The target is complement factor H from Archelosauria: MIGSRKIECIDGEWTSSPSCIEEEKTCGLPPLITKGSAVNIVHHQYVHGDIVEYECEENYVMTGPKTVNCLSGEWTSLPSCAGKLFR

The starting binder was an antibody Fv, its heavy (HC) and light (LC) chains each numbered sequentially: VH: QVQLQQSGPELVRPGVSVKISCKGSGYFSTNLRIHWVKQSHAESLEWIGVIKPSNGETNYNQKFKDKATMTVDISSSTAYLELARLTSEDSAIYYCARSEGADHYMDYWGQGTLVTVSS VL: DIVMTQTPKFLLVSAGDKVTITCKASQSISVYVTWYQQKPGQSPKLLIYYASNRHTGVPDRFTGSGYGTDFTFTISTVQAEDLAVYFCQQGLLYPRTFGGGTKVEIK

This is the structural model for those sequences.
């Protein structure tokens, strides 16, 4: 565990101990990005600790992380796909 | 874009195997995927599976896992579908199709390969 | 497996008519529906992906809409060359599955 921060339980008892039961937040489906998307989607919705991988469409180059995580109901930074439109 | 050329029609007896090919017009790119689709009737399409040629990763429709084997020969830019222990229910047109980036849809299709299983 | 229920199975229309085809998914597939056209003797051709995006070169008379479970494909003014079987496909989860198809004929 990185850092000892108390987390608020959304519909459970507030506690600072590892025995706190927190309702797991979902990220839903990985977002579509311009000229790219998540590959190998296997869940209708994703939860904390889940990982997805992104790929760009033909003739687009990825900038940023290929792998994206669901952390506490939010996806980490998504990649972007930049075009090789001329050249 | 890669064009897909499939092998010609097959007329085979029950119980044997057939291997059909799908040749690309150029090298398969790193994120390209090849799908296989069965068409038994004009209004009946079934997805068999997908293979990523660059790393050999596959996803099969469970219905076909004991019937179909997808392979690729990267050096010849050719994907293959092998159908085992054929029965009359395997008579259909088989398409290869491509996707790039993700495999949510198939943007270009081969011309199809007719497989006829007759006794 | 996600079942795609496509209606109607058959349409006989006049040139210039509006054609509407519906697909219902057995569970939510977000925007991950694709529409294909298959003319007689040809392989399927991509028309619409991610519910509403036209593929390159597809005329603007072809449109798609929907989200979740209910999807609609429309040909605003059908032309004689639009005689085909049309299929929806869900692309969210494996296995990919198709609707039963809609045969469109022009009288």
């Amino acid at each position: 565990m990185i850092g000892s921060r108390k987390i608020e339980c959304i519909d459970g008892e507030w506690t600072s101990s590892p025995s706190c039961i927190e309702e797991e937040k979902t990220c839903g489906l990985p977002p579509l990005i311009t000229k790219g998307s998540a590959v190998n989607i296997v869940h209708h919705q994703y939860v904390h600790g889940d990982i997805v991988e992104y790929e760009c469409e033909e003739n687009y180059v990825m900038t940023g992380p290929k792998t994206v995580n669901c952390l506490s109901g939010e996806w980490t930074s998504l990649p972007s796909c930049a075009g090789k439109l001329f050249r | 874009q890669v064009q897909l050329q499939q092998s010609g029609p097959e007329l085979v007896r029950p119980g044997v195997s057939v291997k059909i090919s799908c040749k690309g017009s150029g090298y398969f790119s790193t994120n390209l995927r090849i799908h296989w689709v069965k068409q038994s009737h004009a209004e009946s399409l079934e997805w068999i599976g997908v293979i990523k040629p660059s790393n050999g990763e596959t996803n099969y429709n469970q219905k076909f896992k004991d019937k179909a084997t997808m392979t690729v020969d990267i050096s010849s830019s050719t994907a293959y579908l092998e159908l085992a222990r054929l029965t009359s229910e395997d008579s259909a047109i088989y398409y290869c199709a491509r996707s790039e980036g993700a495999d949510h849809y198939m943007d270009y299709w081969g011309q199809g390969t007719l497989v006829t299983v007759s006794s | 497996d996600i079942v795609m229920t496509q209606t109607p199975k058959f349409l006989l229309v006049s040139a210039g008519d509006k054609v509407t085809i519906t697909c219902k998914a057995s569970q939510s597939i977000s925007v991950y529906v694709t529409w294909y056209q298959q003319k007689p003797g040809q392989s399927p051709k991509l028309l619409i992906y991610y519910a509403s995006n036209r593929h390159t070169g597809v005329p603007d008379r072809f449109t798609g809409s929907g989200y979740g479970t209910d999807f609609t494909f429309t040909i605003s003014t059908v032309q004689a060359e639009d005689l085909a079987v049309y299929f929806c496909q869900q692309g969210l989860l494996y296995p990919r599955t198709f609707g039963g198809g809609t045969k469109v004929e022009i009288k």

All structures and effects described here are computed predictions, and none has been confirmed by experiment.

## Mutant 1: HC D103H

The HC D103H swap left predicted affinity about the same. In CDR-H3, Asp103 had only grazed target Asn40. Histidine lay against target Gly36, Ser37 and Glu57, with a backbone hydrogen bond to Ser37 and a hydrogen bond to Glu57. However, HC His104 lost its bond to the backbone of target Ala38, and HC Glu100 came near the like-charged target Glu57. Gains and losses may have cancelled, and the starting design remained the baseline.

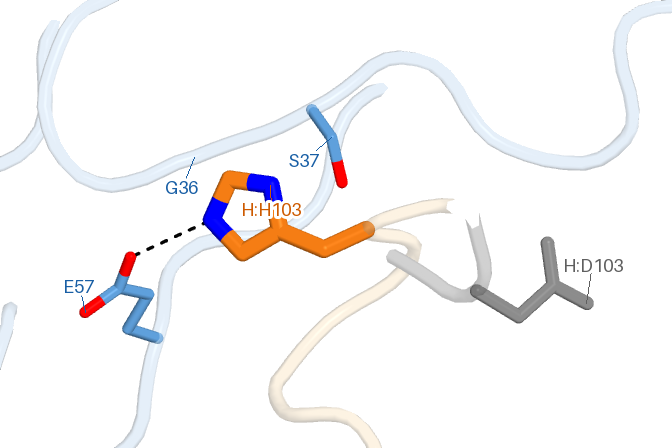
HC D103H, with the old side chain (gray) overlaid on the pose of the new one (orange), beside target Gly36, Ser37 and Glu57 (blue). Dashes in these pictures mark polar contacts in a single prediction; the text counts only contacts that most of the models share.

## Mutant 2: HC H104M

In predicted binding, the HC H104M mutant was severely impaired. His104 of CDR-H3 had hydrogen-bonded to the backbone of target Ala38 and rested against Ile41. With methionine, the complex could not be modelled reliably. Methionine offers nonpolar contact but lacks the ring's hydrogen-bonding nitrogens, which probably mattered here.

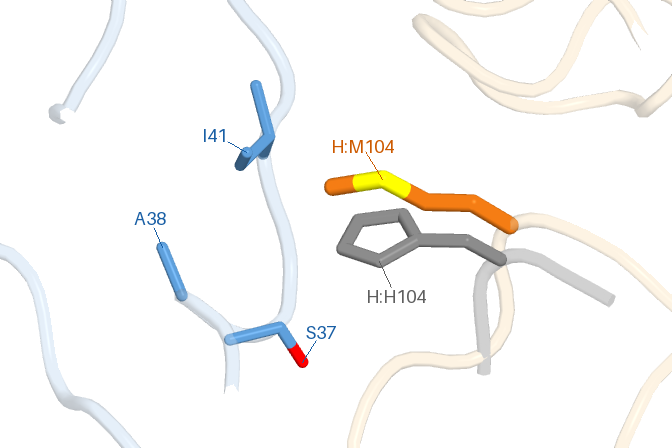
HC H104M beside target Ser37, Ala38 and Ile41.

## Mutant 3: LC L92V

Adding LC L92V was predicted to weaken binding. Leu92 of CDR-L3 had sat against target Leu29 and Ile41, and the mutant had no dependable placement. Valine is also hydrophobic, but it is shorter and branches closer to the backbone, so it may have fallen short of this patch.

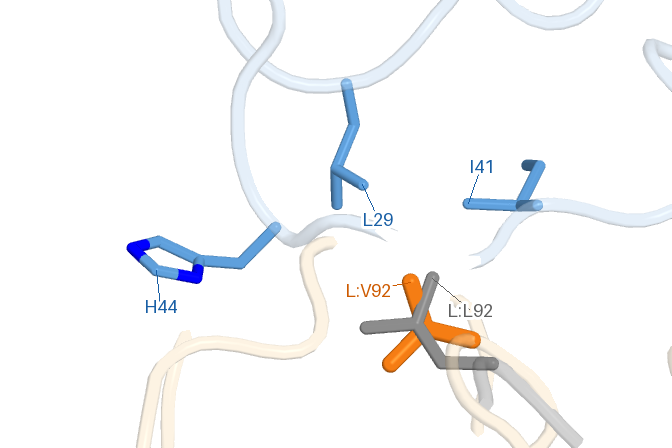
LC L92V with target Leu29, Ile41 and His44.

## Mutant 4: LC V31T

With LC V31T, computed affinity was maintained. Valine and threonine at this CDR-L1 position both merely brushed target Leu32, which may explain why trading a methyl for a hydroxyl mattered little. Elsewhere, LC Tyr32 gained contact with target Ile41, while HC Lys52 approached the positive charge of target Lys66. The swap was not kept.

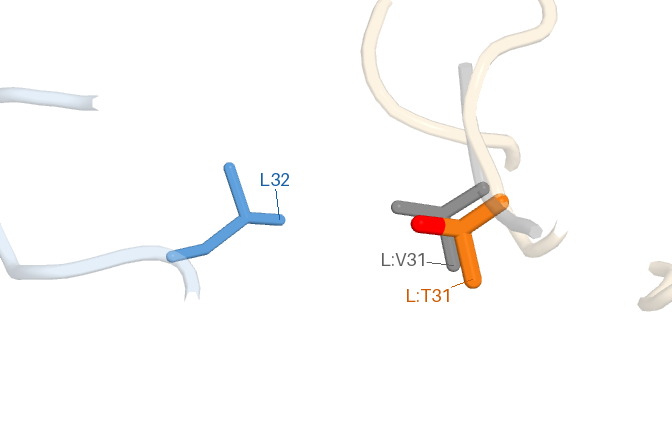
LC V31T next to target Leu32.

## Mutant 5: LC L93E

For LC L93E, binding was expected to be far weaker than the baseline's. Leu93 of CDR-L3 had lain along target Ile41, Val42 and His43, and no convincing complex emerged with glutamate. A likely reason is the cost of stripping water from a carboxylate against a largely nonpolar surface.

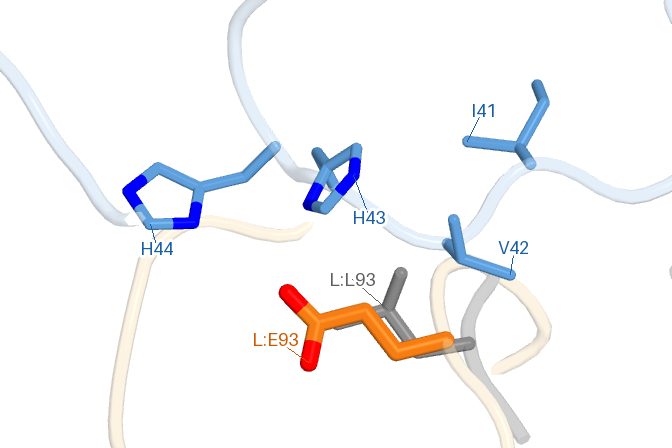
LC L93E with target Ile41, Val42, His43 and His44.

## Mutant 6: LC Y32N

The LC Y32N swap sharply decreased predicted affinity. Tyr32 of CDR-L1 had leaned on target Leu32, and the mutant's position on the target was uncertain. A small polar amide presumably could not replace the broad face that an aromatic ring presents to leucine.

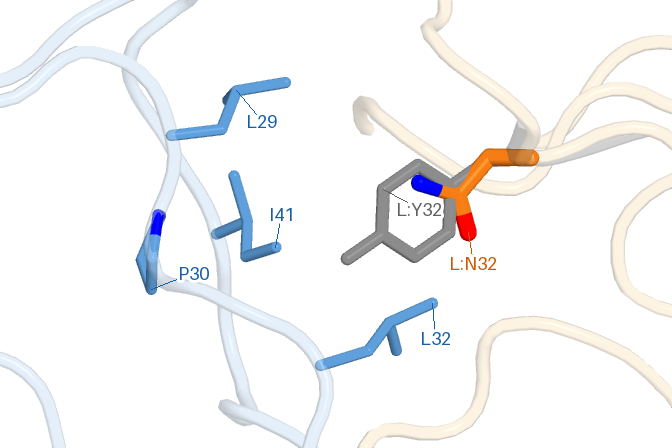
LC Y32N, overlaid on the earlier pose, with target Leu29, Pro30, Leu32 and Ile41.

## Mutant 7: LC L93F

In predicted binding, the LC L93F mutant was greatly improved. Phenylalanine kept leucine's contacts with target Ile41, Val42 and His43 and extended them to His44. The larger, flat side chain seems to have covered this loop better while supplying the nonpolar character that glutamate lacked. The gain came even though HC Glu57 lost its hydrogen bond to target Asn40 and HC Asp107 drew near the like-charged target Glu58. This mutant became the baseline.

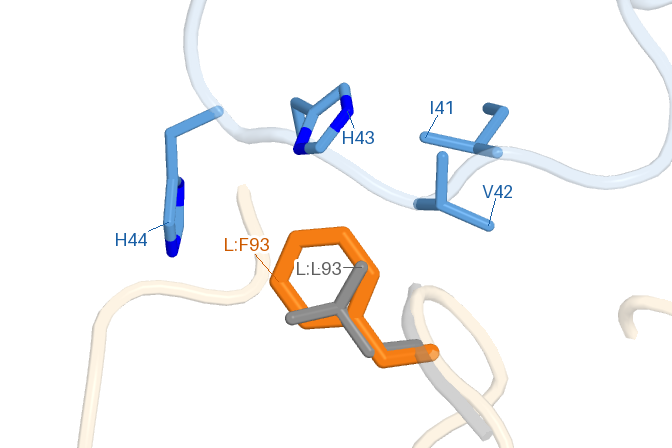
LC L93F with target Ile41, Val42, His43 and His44.

## Mutant 8: LC L92F

Adding LC L92F to the new baseline was predicted to make binding weaker. The ring retained leucine's contacts with target Leu29 and Ile41 and also reached His44, but nearby LC Tyr94 lost its hydrogen bond to target Asn40. New packing elsewhere, against target Val39 and Ile41, did not compensate. Taken with the valine result, this suggests a site suited to leucine's size and shape.

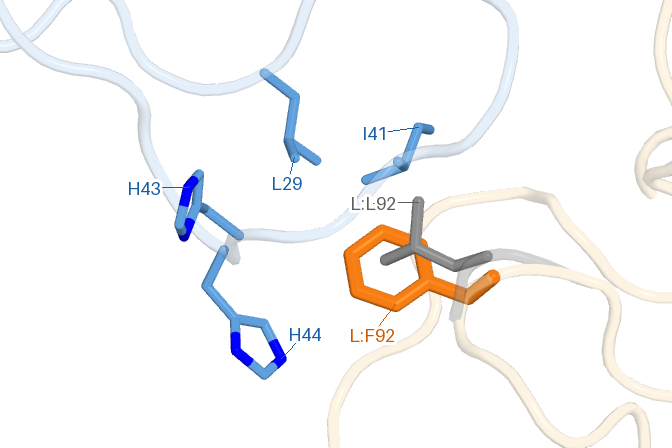
LC L92F beside target Leu29, Ile41, His43 and His44.

## Mutant 9: HC R33H

With HC R33H, computed affinity worsened. Arg33 of CDR-H1 had formed a salt bridge with Glu55, on a target strand, whereas histidine scarcely reached that residue. Histidine is shorter and mostly uncharged at neutral pH, so the missing ion pair is the likely cause.

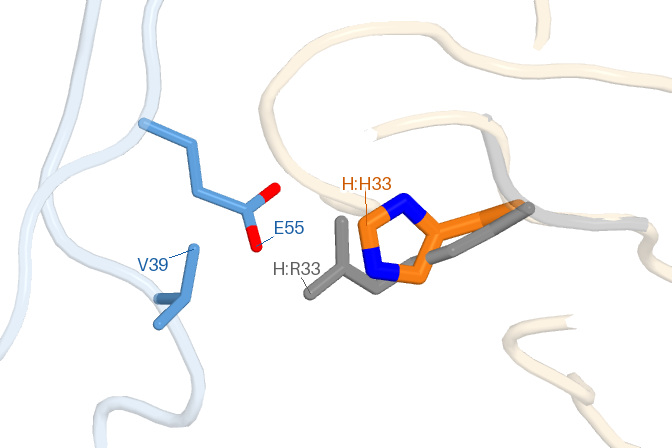
HC R33H with target Val39 and Glu55.

## Mutant 10: HC R98N

For HC R98N, binding was expected to be weaker than the baseline's. Arg98, at the base of CDR-H3, had made a salt bridge with target Glu58. The short, neutral asparagine found no lasting contact, and the bond from LC Tyr94 to target Asn40 also disappeared. HC Asp107 no longer sat near target Glu58, but that relief apparently counted for less than the losses.

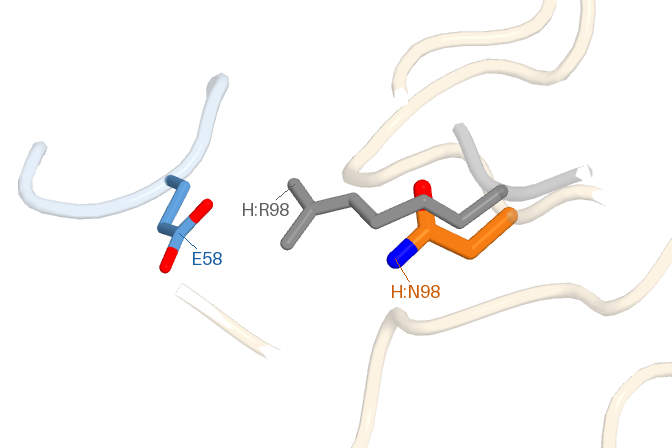
HC R98N with target Glu58.

## Mutant 11: LC L92D

The LC L92D swap greatly decreased predicted affinity. Where leucine had met target Leu29 and Ile41, aspartate gave no trustworthy bound arrangement. It fared worse than valine or phenylalanine had against their baselines, plausibly because it both shortened the side chain and brought a charge to a hydrophobic patch.

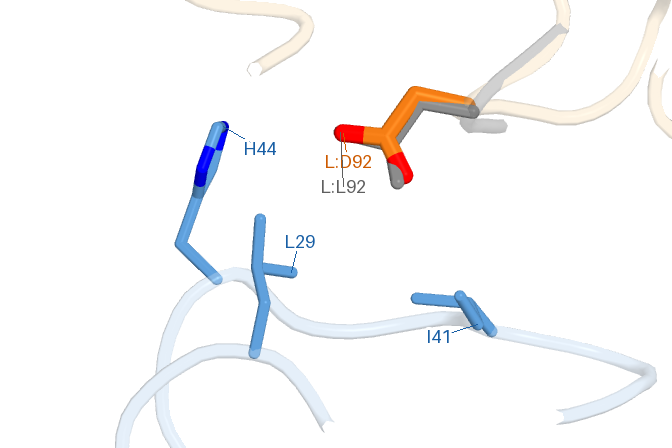
LC L92D, overlaid on the earlier pose, with target Leu29, Ile41 and His44.

## Mutant 12: HC G101Q

In modelled binding, the HC G101Q mutant was badly impaired. Gly101 of CDR-H3 had only skimmed target Val39, Glu55, Cys56 and Glu57, yet with glutamine the binder could not be placed with confidence. Such light contacts do not explain the loss by themselves. There may have been no room for glutamine, or the loop may have needed backbone angles that favor glycine.

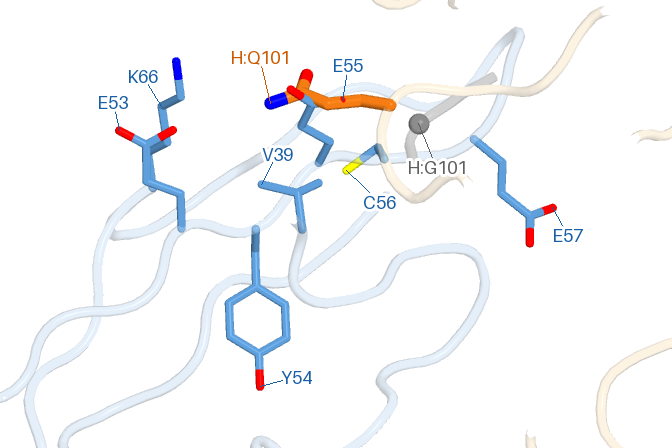
HC G101Q, overlaid on the earlier pose, with target Val39, Glu53 through Glu57, and Lys66.

## Mutant 13: HC E100I

Adding HC E100I was predicted to make little difference to binding. Glu100 of CDR-H3 had pressed against target Glu57 and Glu58, its charge close to that of Glu58. Isoleucine kept the packing without the charge, and HC Asp107 also ceased to crowd target Glu58. Removing repulsion in this way was apparently not enough, perhaps because a hydrocarbon suits such polar neighbors poorly. The baseline stayed as it was.

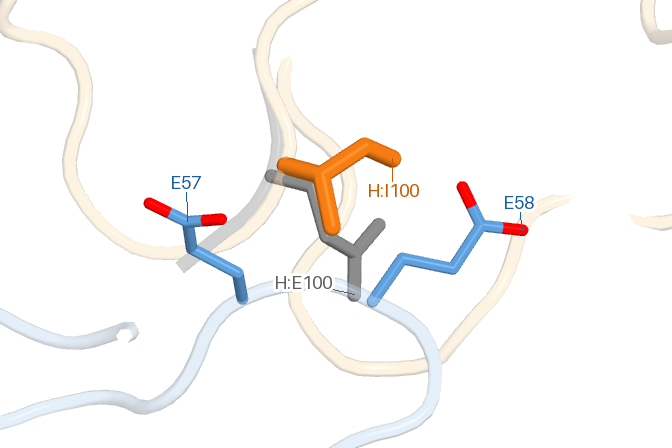
HC E100I beside target Glu57 and Glu58.

## Mutant 14: LC Y50I

With LC Y50I, computed affinity fell steeply. Tyr50 of CDR-L2 had both contacted target Leu32 and hydrogen-bonded to Ser37, and the mutant yielded no reliable complex. Isoleucine has neither the ring nor the hydroxyl, and either loss could have been responsible.

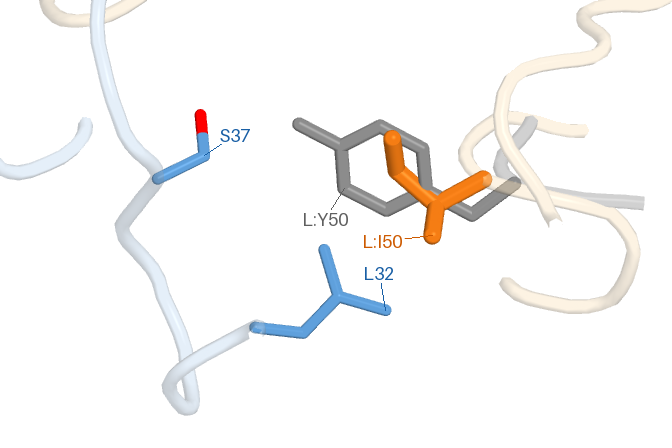
LC Y50I with target Leu32 and Ser37.

## Mutant 15: HC E100T

For HC E100T, binding was expected to be stronger than the baseline's. Like isoleucine, threonine stayed against target Glu57 and Glu58 and relieved the nearby charge repulsion, but it also hydrogen-bonded to the backbone of Glu58. In addition, HC Tyr105 gained a hydrogen bond to target Glu57, and LC Gln27 met target His44. The contrast with isoleucine suggests that the new polar bonds made the difference. HC E100T joined LC L93F in the baseline.

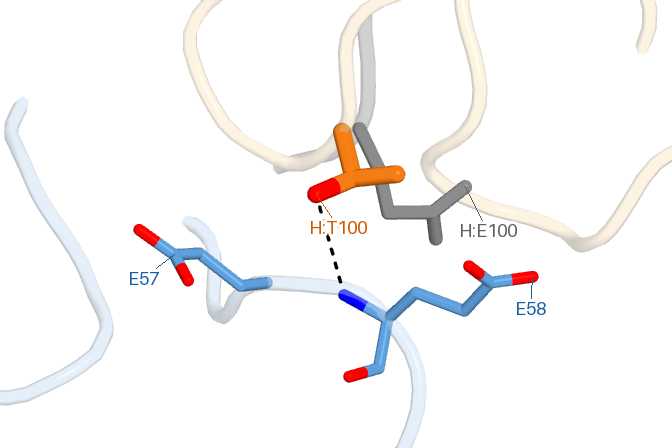
HC E100T beside target Glu57 and Glu58.

## Mutant 16: LC F93L

The LC F93L swap, a return to the starting residue, markedly decreased predicted affinity. Leucine touched target Ile41, Val42 and His44 but missed His43, and LC Ser28 lost a backbone hydrogen bond to target His44. Neither here nor in the starting design did leucine span the whole stretch, which supports the idea that phenylalanine's reach mattered.

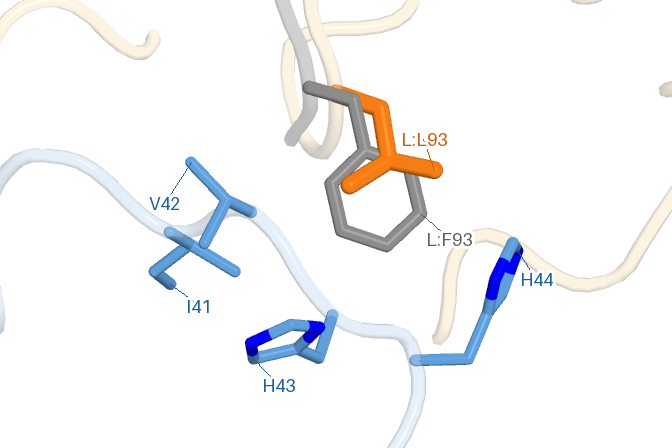
LC F93L with target Ile41, Val42, His43 and His44.

## Mutant 17: LC S30F

In predicted binding, the LC S30F mutant was impaired. Ser30 of CDR-L1 had made only glancing contact with target Leu29. Phenylalanine settled against target Leu29 and His44, and LC Tyr32 reached that leucine too. These added contacts do not explain the decline.

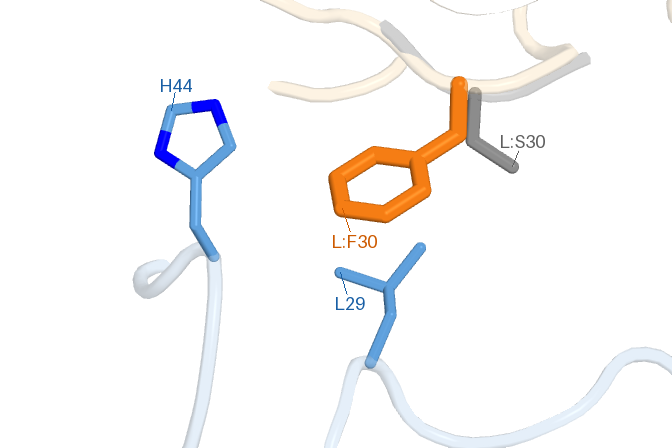
LC S30F with target Leu29 and His44.

## Mutant 18: LC Y32Q

Adding LC Y32Q was predicted to make binding much weaker. Without the tyrosine that had rested on target Leu32, the binder again had no well-defined placement. Glutamine is longer than asparagine yet fared similarly, pointing to a need for the ring's broad nonpolar surface.

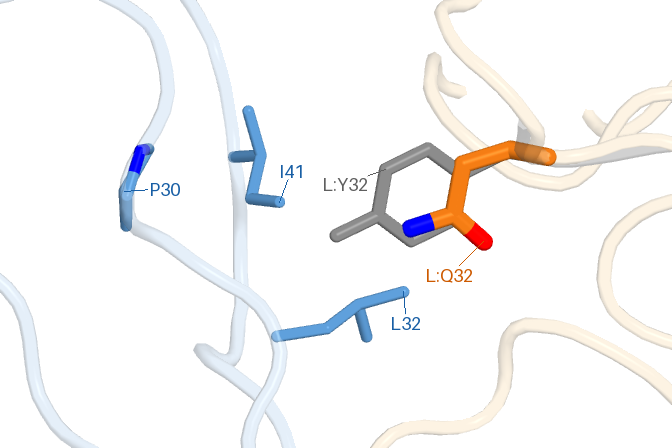
LC Y32Q, overlaid on the earlier pose, with target Pro30, Leu32 and Ile41.

## What the predictions favor

The best design was mutant 15, carrying LC L93F/HC E100T: VH: QVQLQQSGPELVRPGVSVKISCKGSGYFSTNLRIHWVKQSHAESLEWIGVIKPSNGETNYNQKFKDKATMTVDISSSTAYLELARLTSEDSAIYYCARSTGADHYMDYWGQGTLVTVSS VL: DIVMTQTPKFLLVSAGDKVTITCKASQSISVYVTWYQQKPGQSPKLLIYYASNRHTGVPDRFTGSGYGTDFTFTISTVQAEDLAVYFCQQGLFYPRTFGGGTKVEIK

It was predicted to bind far better than the starting design, although confidence in its modelled interface was only moderate.

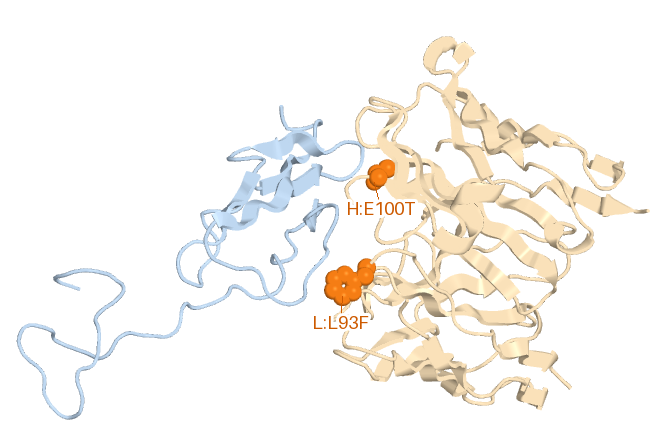
The final complex, with the target pale blue, the binder pale orange, and the LC L93F/HC E100T side chains as orange spheres.

On the light chain, the predictions favor well-fitted nonpolar side chains: phenylalanine at LC 93 along target Ile41 to His44, leucine at LC 92 against target Leu29 and Ile41, and tyrosines at LC 32 and LC 50 over target Leu32, the latter also bonding to Ser37.

On the heavy chain, they favor complementary charges and hydrogen bonds. HC Arg33 and the untested HC Lys52 paired with target Glu55, and HC Arg98 with target Glu58. A small, neutral hydrogen-bonding residue suited HC 100, glycine suited HC 101, and histidine at HC 104 engaged target Ser37, Ala38 and Ile41.

The predictions argue against acids at LC 92 or 93, amides at LC 32, giving up either arginine, and replacing LC Tyr50 or HC His104 with a purely nonpolar side chain. They also discourage extra bulk at LC 30, LC 92 and HC 101, since among the positions tried a larger side chain helped only at LC 93.